# Reviewing a minibinder against a terminase small subunit

The target is a terminase small subunit from Alphaproteobacteria, or possibly one domain of it.

Target sequence: MNEELGPAPDWMDEGQRDAWNVISKEIPWLNSSHRALVEIAATIRARLMAGQDVGVQALNLLRQCLGQMGATPADASKAGAKPDGESKDPADEFF

Its site is a mostly helical, hydrophobic surface with flanking loops and a few charged residues. The binder is a 65-residue miniprotein that meets it with two helices.

Starting binder sequence: MSEKEEKKAALIRFFRRMILLFRIWVKKQKEKARKEGDEEALEYVESVEEEVEELEEEVEEVAAQ

Backbone model:
Amino acid sequence: MNEELGPAPDWMDEGQRDAWNVISKEIPWLNSSHRALVEIAATIRARLMAGQDVGVQALNLLRQCLGQMGATPADASKAGAKPDGESKDPADEFF
Amino acid sequence: MSEKEEKKAALIRFFRRMILLFRIWVKKQKEKARKEGDEEALEYVESVEEEVEELEEEVEEVAAQ
């Protein structure tokens, strides 16, 4: 067991924190190198559940995550490492 | 048993559940756009739906490997 992903970031609201916890249980091998990917995925999931805007760019980011996590699970953080690099919240730059 | 296979199965399960959430969202957004007569929103949601279908194809390809 290695769930050293850590807790959801403090900036997450209740819906995002719920999503973070669900994702961490669904993919139990995630670790701290995947935090950026999980932040993005949790934000997308929360927006989907709230009926908020979710864009094509968010889907493209998820497709990148799938490709990297499916090919090299230990290195998935590189695939999700800041597609833009400027955003405070990785997902906000896509909405 | 195989660590690689278990990691893959968890990943695939996660993506399939995300795709389900996307499909529910698309359905609701289409209903909203049609009710409001917002053709641009409808076209946008349809483009998102197309990308969801592509993601699903990729997920199922990974699952079949």

On the binder's first helix, L11, F14, F15, M18, L21, F22 and W25 cover target residues including I23, I27, I44, L48, L62 and L66. The second helix lies along target L59 and R63. Every structure and binding outcome here is computed, not measured. Each round makes one replacement in the working design, meaning the best binder so far.

## Round 1: L55W

The binder bearing L55W is predicted to perform like the working design. On the second helix, binder L55 rests against target R63. Tryptophan also reaches target L59 and L62, but binder F22 loses its contact with that same L62. Gain and loss may cancel, and leucine stays.

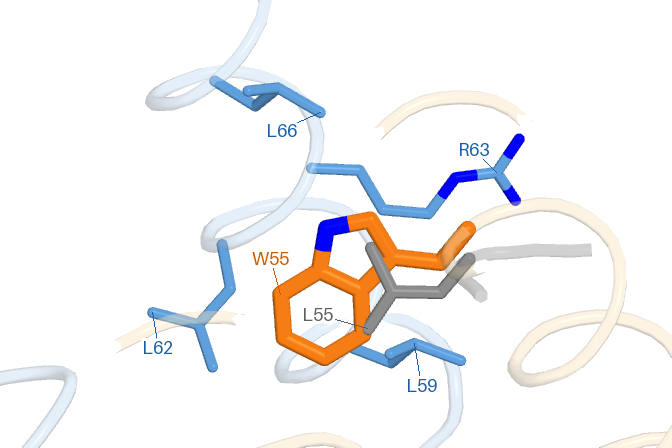
L55W is shown with the old side chain in gray, the new one in orange, and target L59, L62, R63 and L66 in blue. Dashes in these pictures mark polar contacts in a single prediction; some don't hold up in repeat predictions, and the text doesn't count them.

## Round 2: M18Q

In the modelled complex, M18Q sharply reduces affinity. Binder M18, on the first helix, lies against target I44 and R45, whereas the glutamine variant yields no reliable bound structure. The side chains are similar in length, so the likely cost is placing a polar amide in greasy surroundings. Methionine is kept.

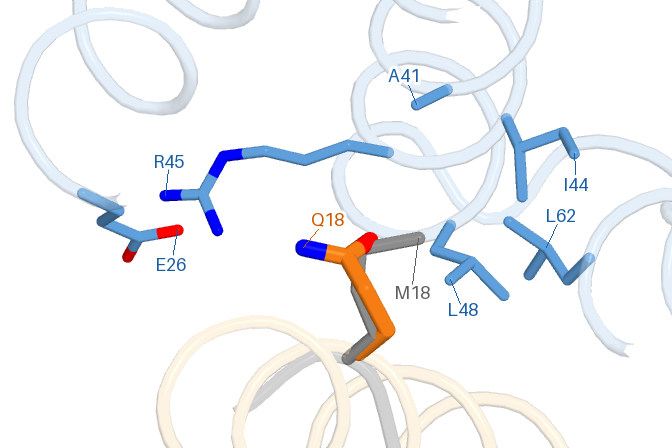
The M18Q variant is laid onto the earlier design's pose, near target I44, R45 and L62.

## Round 3: F14V

Should the binder carry F14V, its affinity is expected to fall steeply. Binder F14 sets its ring against target I23 and I27, and with valine the complex cannot be modelled with confidence. A short, branched side chain probably cannot span the gap from the first helix to these isoleucines. Phenylalanine stays.

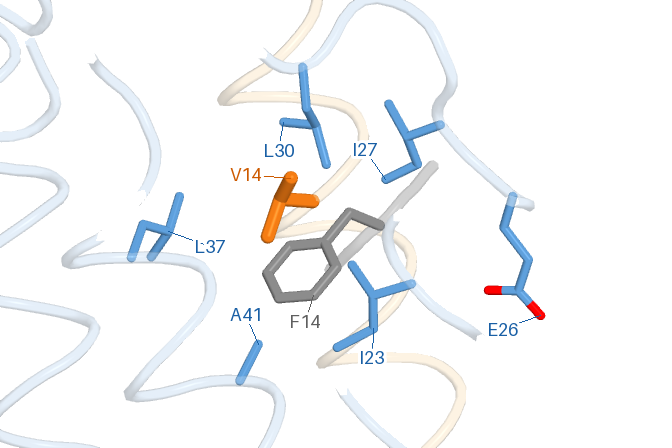
F14V is shown with target I23, I27, L37 and A41.

## Round 4: F14L

The F14L variant is predicted to engage the target less strongly than the working design does. Leucine keeps the contacts with target I23 and I27 and adds target L37 and A41. Elsewhere, binder K7 loses its packing and backbone hydrogen bond with target W29, which binder E6 and A10 now touch. This suggests that a differently shaped side chain reseats the first helix unfavorably. The replacement is dropped.

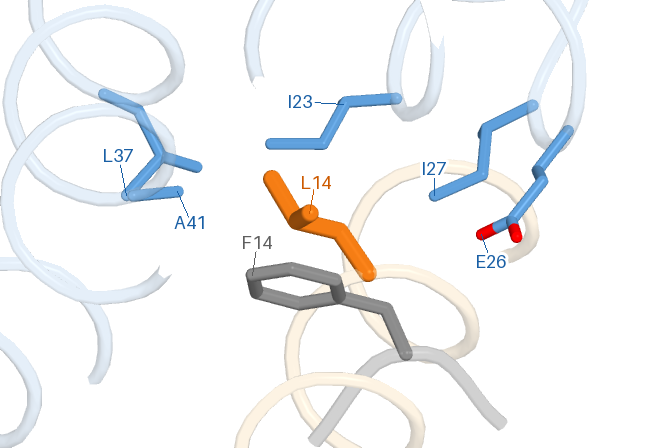
F14L appears among target I23, I27, L37 and A41.

## Round 5: E58L

With E58L in place, computed binding is weaker than for the working design. Binder E58, on the second helix, forms a salt bridge with target R63. Leucine touches target R63 and L66 but carries no charge, and the packing apparently does not repay the lost ion pair. Glutamate stays.

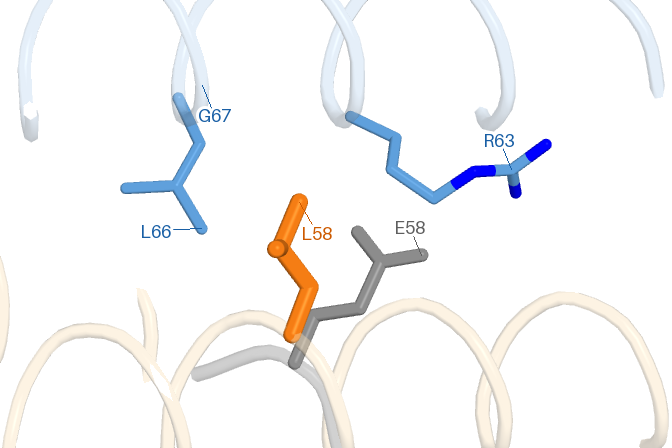
E58L is drawn beside target R63, L66 and G67.

## Round 6: A10F

The binder bearing A10F matches the working design in the predictions. Binder A10, on the first helix, only grazes the target from E26 to W29. Phenylalanine settles against target P28 and W29, though covering this loop seems to bring no net benefit. Alanine is retained.

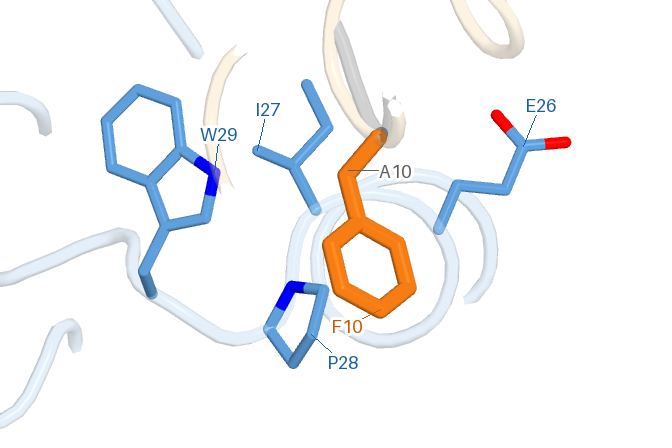
A10F is shown with target E26, I27, P28 and W29.

## Round 7: Q29T

In the modelled complex, Q29T is an affinity-neutral change. Binder Q29, on the first helix, brushes target G51, and threonine makes no lasting contact. There is probably little to lose here in this design, and glutamine stays.

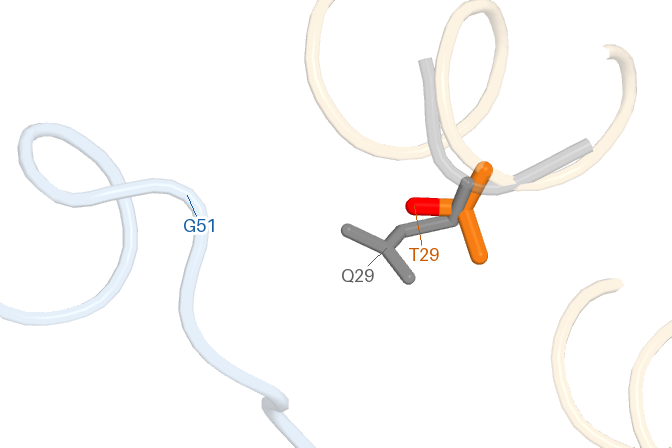
Q29T is drawn near target G51.

## Round 8: F14Y

Should the binder carry F14Y, its predicted affinity drops sharply. Tyrosine adds only a hydroxyl to the ring that meets target I23 and I27, yet no dependable binding arrangement emerges. The hydroxyl may lack either room or a hydrogen-bond partner. Together with valine and leucine, this points to a pocket suited to a flat, wholly nonpolar ring. Binder F14 remains.

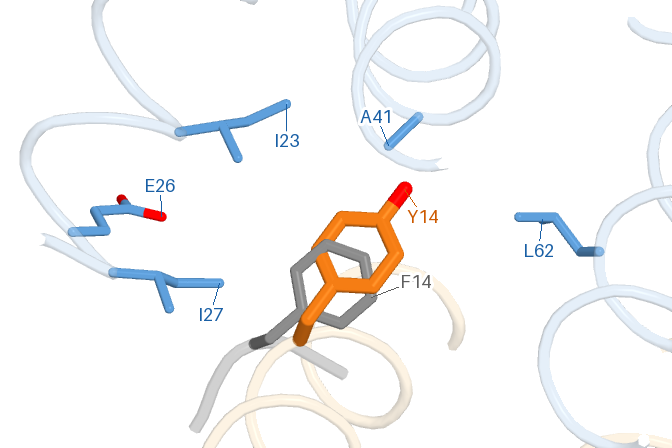
F14Y appears with target I23, I27, A41 and L62.

## Round 9: Y44N

The Y44N variant is predicted to engage the target more strongly than the working design does. On the second helix, binder Y44 merely skims target V54, G55 and V56. Asparagine instead forms a hydrogen bond to the backbone of target V54, while binder L55 loses contact with target R63. Loops often leave backbone groups unpaired, and a compact amide plausibly suits this one better than a bulky ring. Y44N enters the working design.

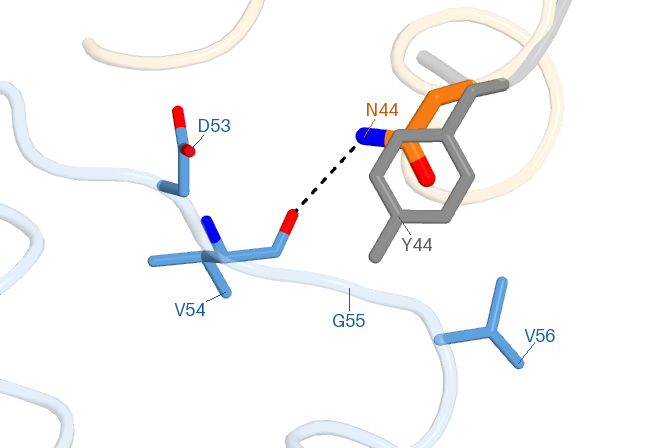
Y44N is shown beside target D53, V54, G55 and V56.

## Round 10: R17F

With R17F in place, modelled binding is weaker than for the working design. Binder R17, on the first helix, forms a salt bridge with target E26. Phenylalanine gives this up and leans on target R45. As at binder position 58, packing appears a poor substitute for complementary charge, and arginine stays.

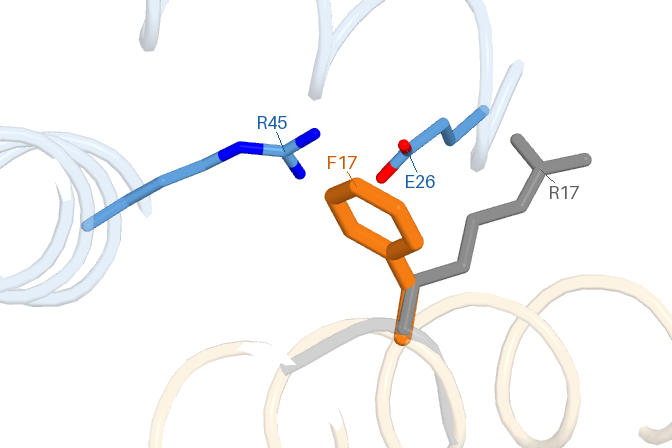
R17F is drawn with target E26 and R45.

## Round 11: L21S

The binder bearing L21S is expected to perform about as well as the working design. Binder L21, on the first helix, contacts target R45 and M49, which serine scarcely reaches. That packing seems to contribute little, although renewed contact between binder L55 and target R63 could offset a loss. Leucine is kept.

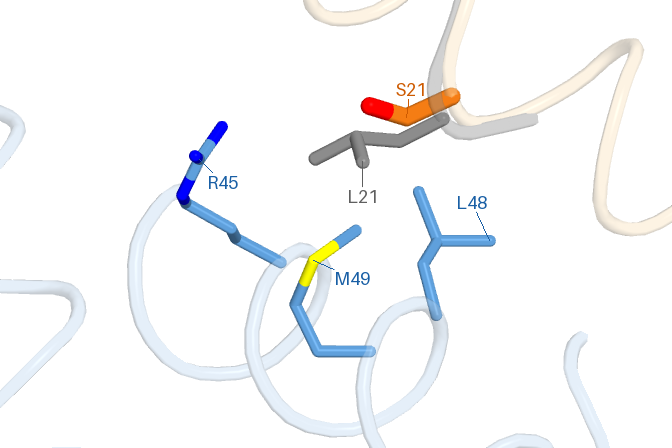
L21S appears beside target R45, L48 and M49.

## Round 12: V52L

In the modelled complex, V52L enhances affinity. At this second-helix position, both valine and leucine contact target L59. Binder L55 regains target R63, while binder M18 loses target I44. The longer side chain may fit more snugly, but the contacts alone do not explain the gain. V52L joins Y44N in the working design.

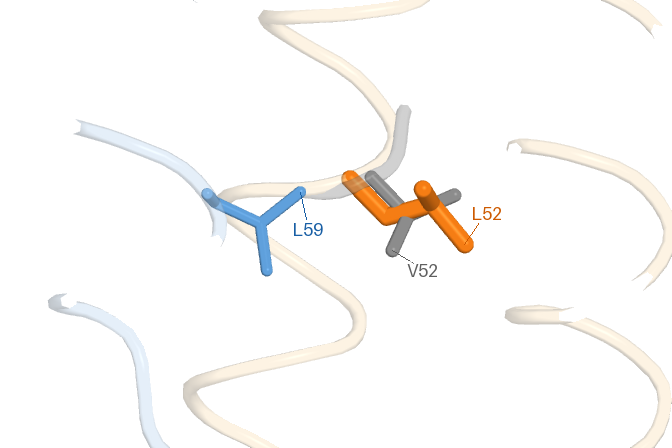
V52L is shown against target L59.

## Round 13: M18F

Should the binder carry M18F, its affinity is expected to fall. Binder M18 now touches target R45 and L62, and phenylalanine adds target A41, I44 and L48. Meanwhile, binder L55 loses target L59. The rigid ring may crowd the interface, which, alongside the glutamine result, suggests a need for both flexibility and nonpolar character. Methionine stays.

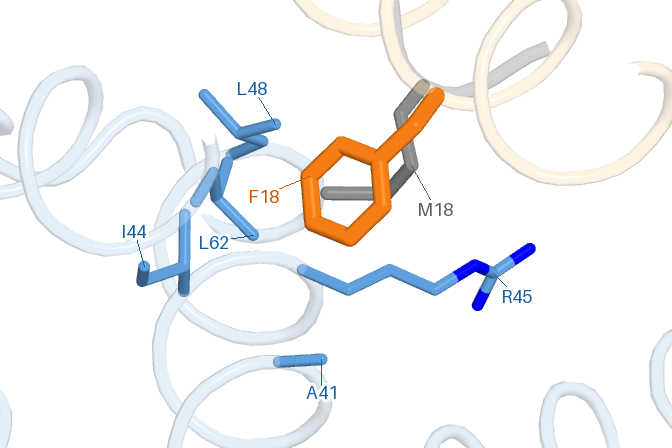
M18F is drawn among target A41, I44, R45, L48 and L62.

## Round 14: F14L

The F14L variant, now combined with Y44N and V52L, is predicted to engage the target far less strongly than the working design does. Leucine again reaches target L37 and A41 as well as I23 and I27, and binder K7 again loses its hydrogen bond and packing with target W29. The repetition supports the idea that the phenyl ring helps seat the first helix. Phenylalanine is retained.

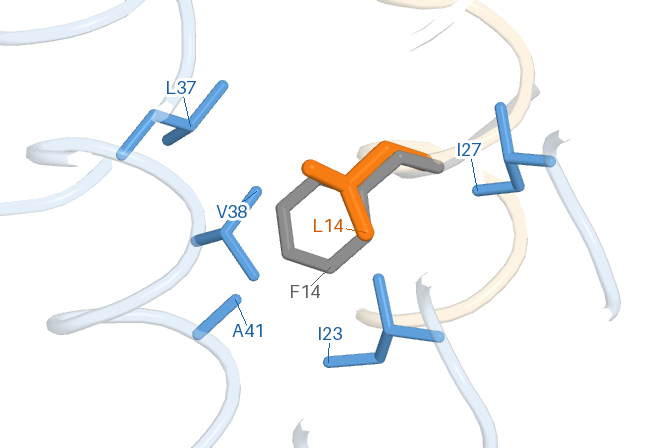
F14L is shown with the old binder laid onto the new pose, near target I23, I27, L37 and A41.

## Round 15: A10R

With A10R in place, computed binding is much weaker than for the working design. Arginine presses on target P28 and W29, which alanine only brushes, and the backbone hydrogen bond from binder K7 to target W29 disappears. Phenylalanine reaches the same residues in the earlier design without breaking that bond, so arginine's charge or reach is a likelier cause than bulk alone. Alanine stays.

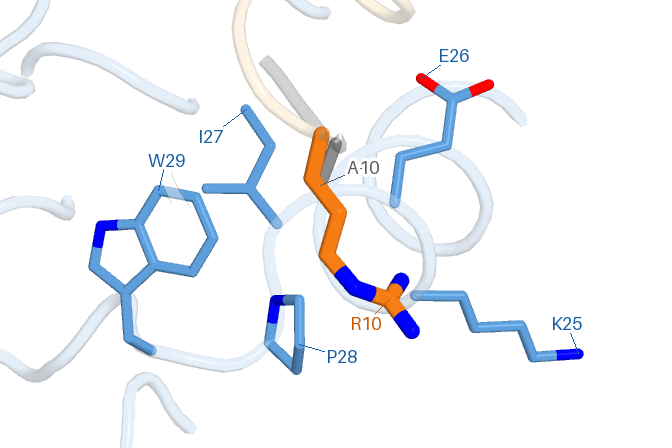
A10R appears alongside target E26, I27, P28 and W29.

## Round 16: L55W

The binder bearing L55W is predicted to underperform the current working design. Binder L55 already contacts target L59, L62 and R63. Tryptophan adds target L66, but binder L11 loses that residue, and binder F15 loses target L62 and C65. As in round 1, the large ring seems to compete with the first helix, now with less to gain. Leucine is kept.

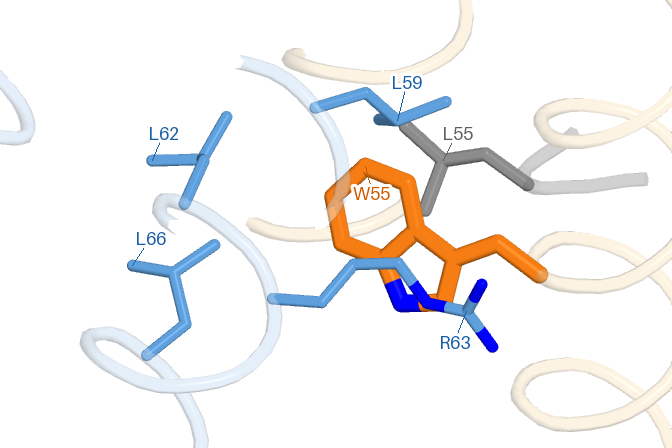
L55W is drawn with target L59, L62, R63 and L66.

## Round 17: W25Q

In the modelled complex, W25Q lowers affinity. Binder W25, on the first helix, covers target L48, G51, D53 and V54 and forms a hydrogen bond to the backbone of target Q52. Glutamine bonds to the backbones of target G51 and Q52 but no longer reaches target D53 or V54. Polar contacts apparently cannot replace the broad indole surface, and tryptophan stays.

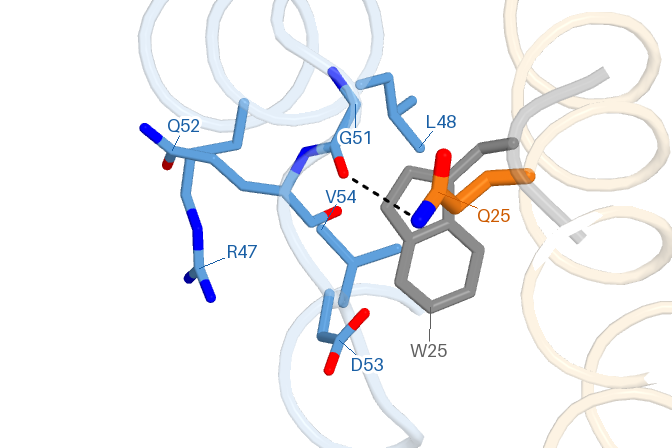
W25Q is shown with target L48, G51, Q52, D53 and V54.

## The design with Y44N and V52L

The best design overall carries Y44N and V52L. It is predicted to bind far better than the starting binder, and its interface is modelled with confidence.

Final binder sequence: MSEKEEKKAALIRFFRRMILLFRIWVKKQKEKARKEGDEEALENVESVEEELEELEEEVEEVAAQ

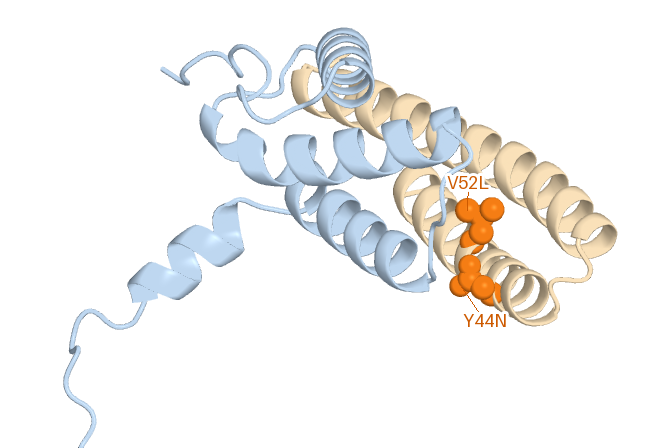
The whole final complex shows the target in pale blue and the binder in pale orange, with the Y44N and V52L side chains as orange spheres.

## What this target wants from a binder

The predictions favor a hydrophobic center with closely matched shapes: phenylalanine at binder position 14 against target I23 and I27, flexible methionine at binder position 18, and tryptophan at binder position 25 across the target's G51 to V54 loop. Binder L11, F15 and F22 complete this surface, though none is tested by replacement. On the second helix, leucines are favored at positions 52 and 55, facing target L59.

Around that center, the models favor specific polar partners. Binder N44 bonds to the backbone of target V54, binder R17 pairs with target E26, and binder E58 joins the untested E51 in pairing with target R63. The backbone hydrogen bond between binder K7 and target W29 also looks worth preserving, although that evidence is indirect. Binder positions 21 and 29 each tolerate the smaller polar residue tried.

The predictions argue against trading salt bridges for hydrophobic contact, adding polarity at binder positions 14 or 18, shrinking the side chains at 14 or 25, and placing arginine at 10. Aromatic replacements at binder positions 10, 18 and 55 make more contact with the target without improving predicted binding, so each new contact should be weighed against what the rest of the binder gives up.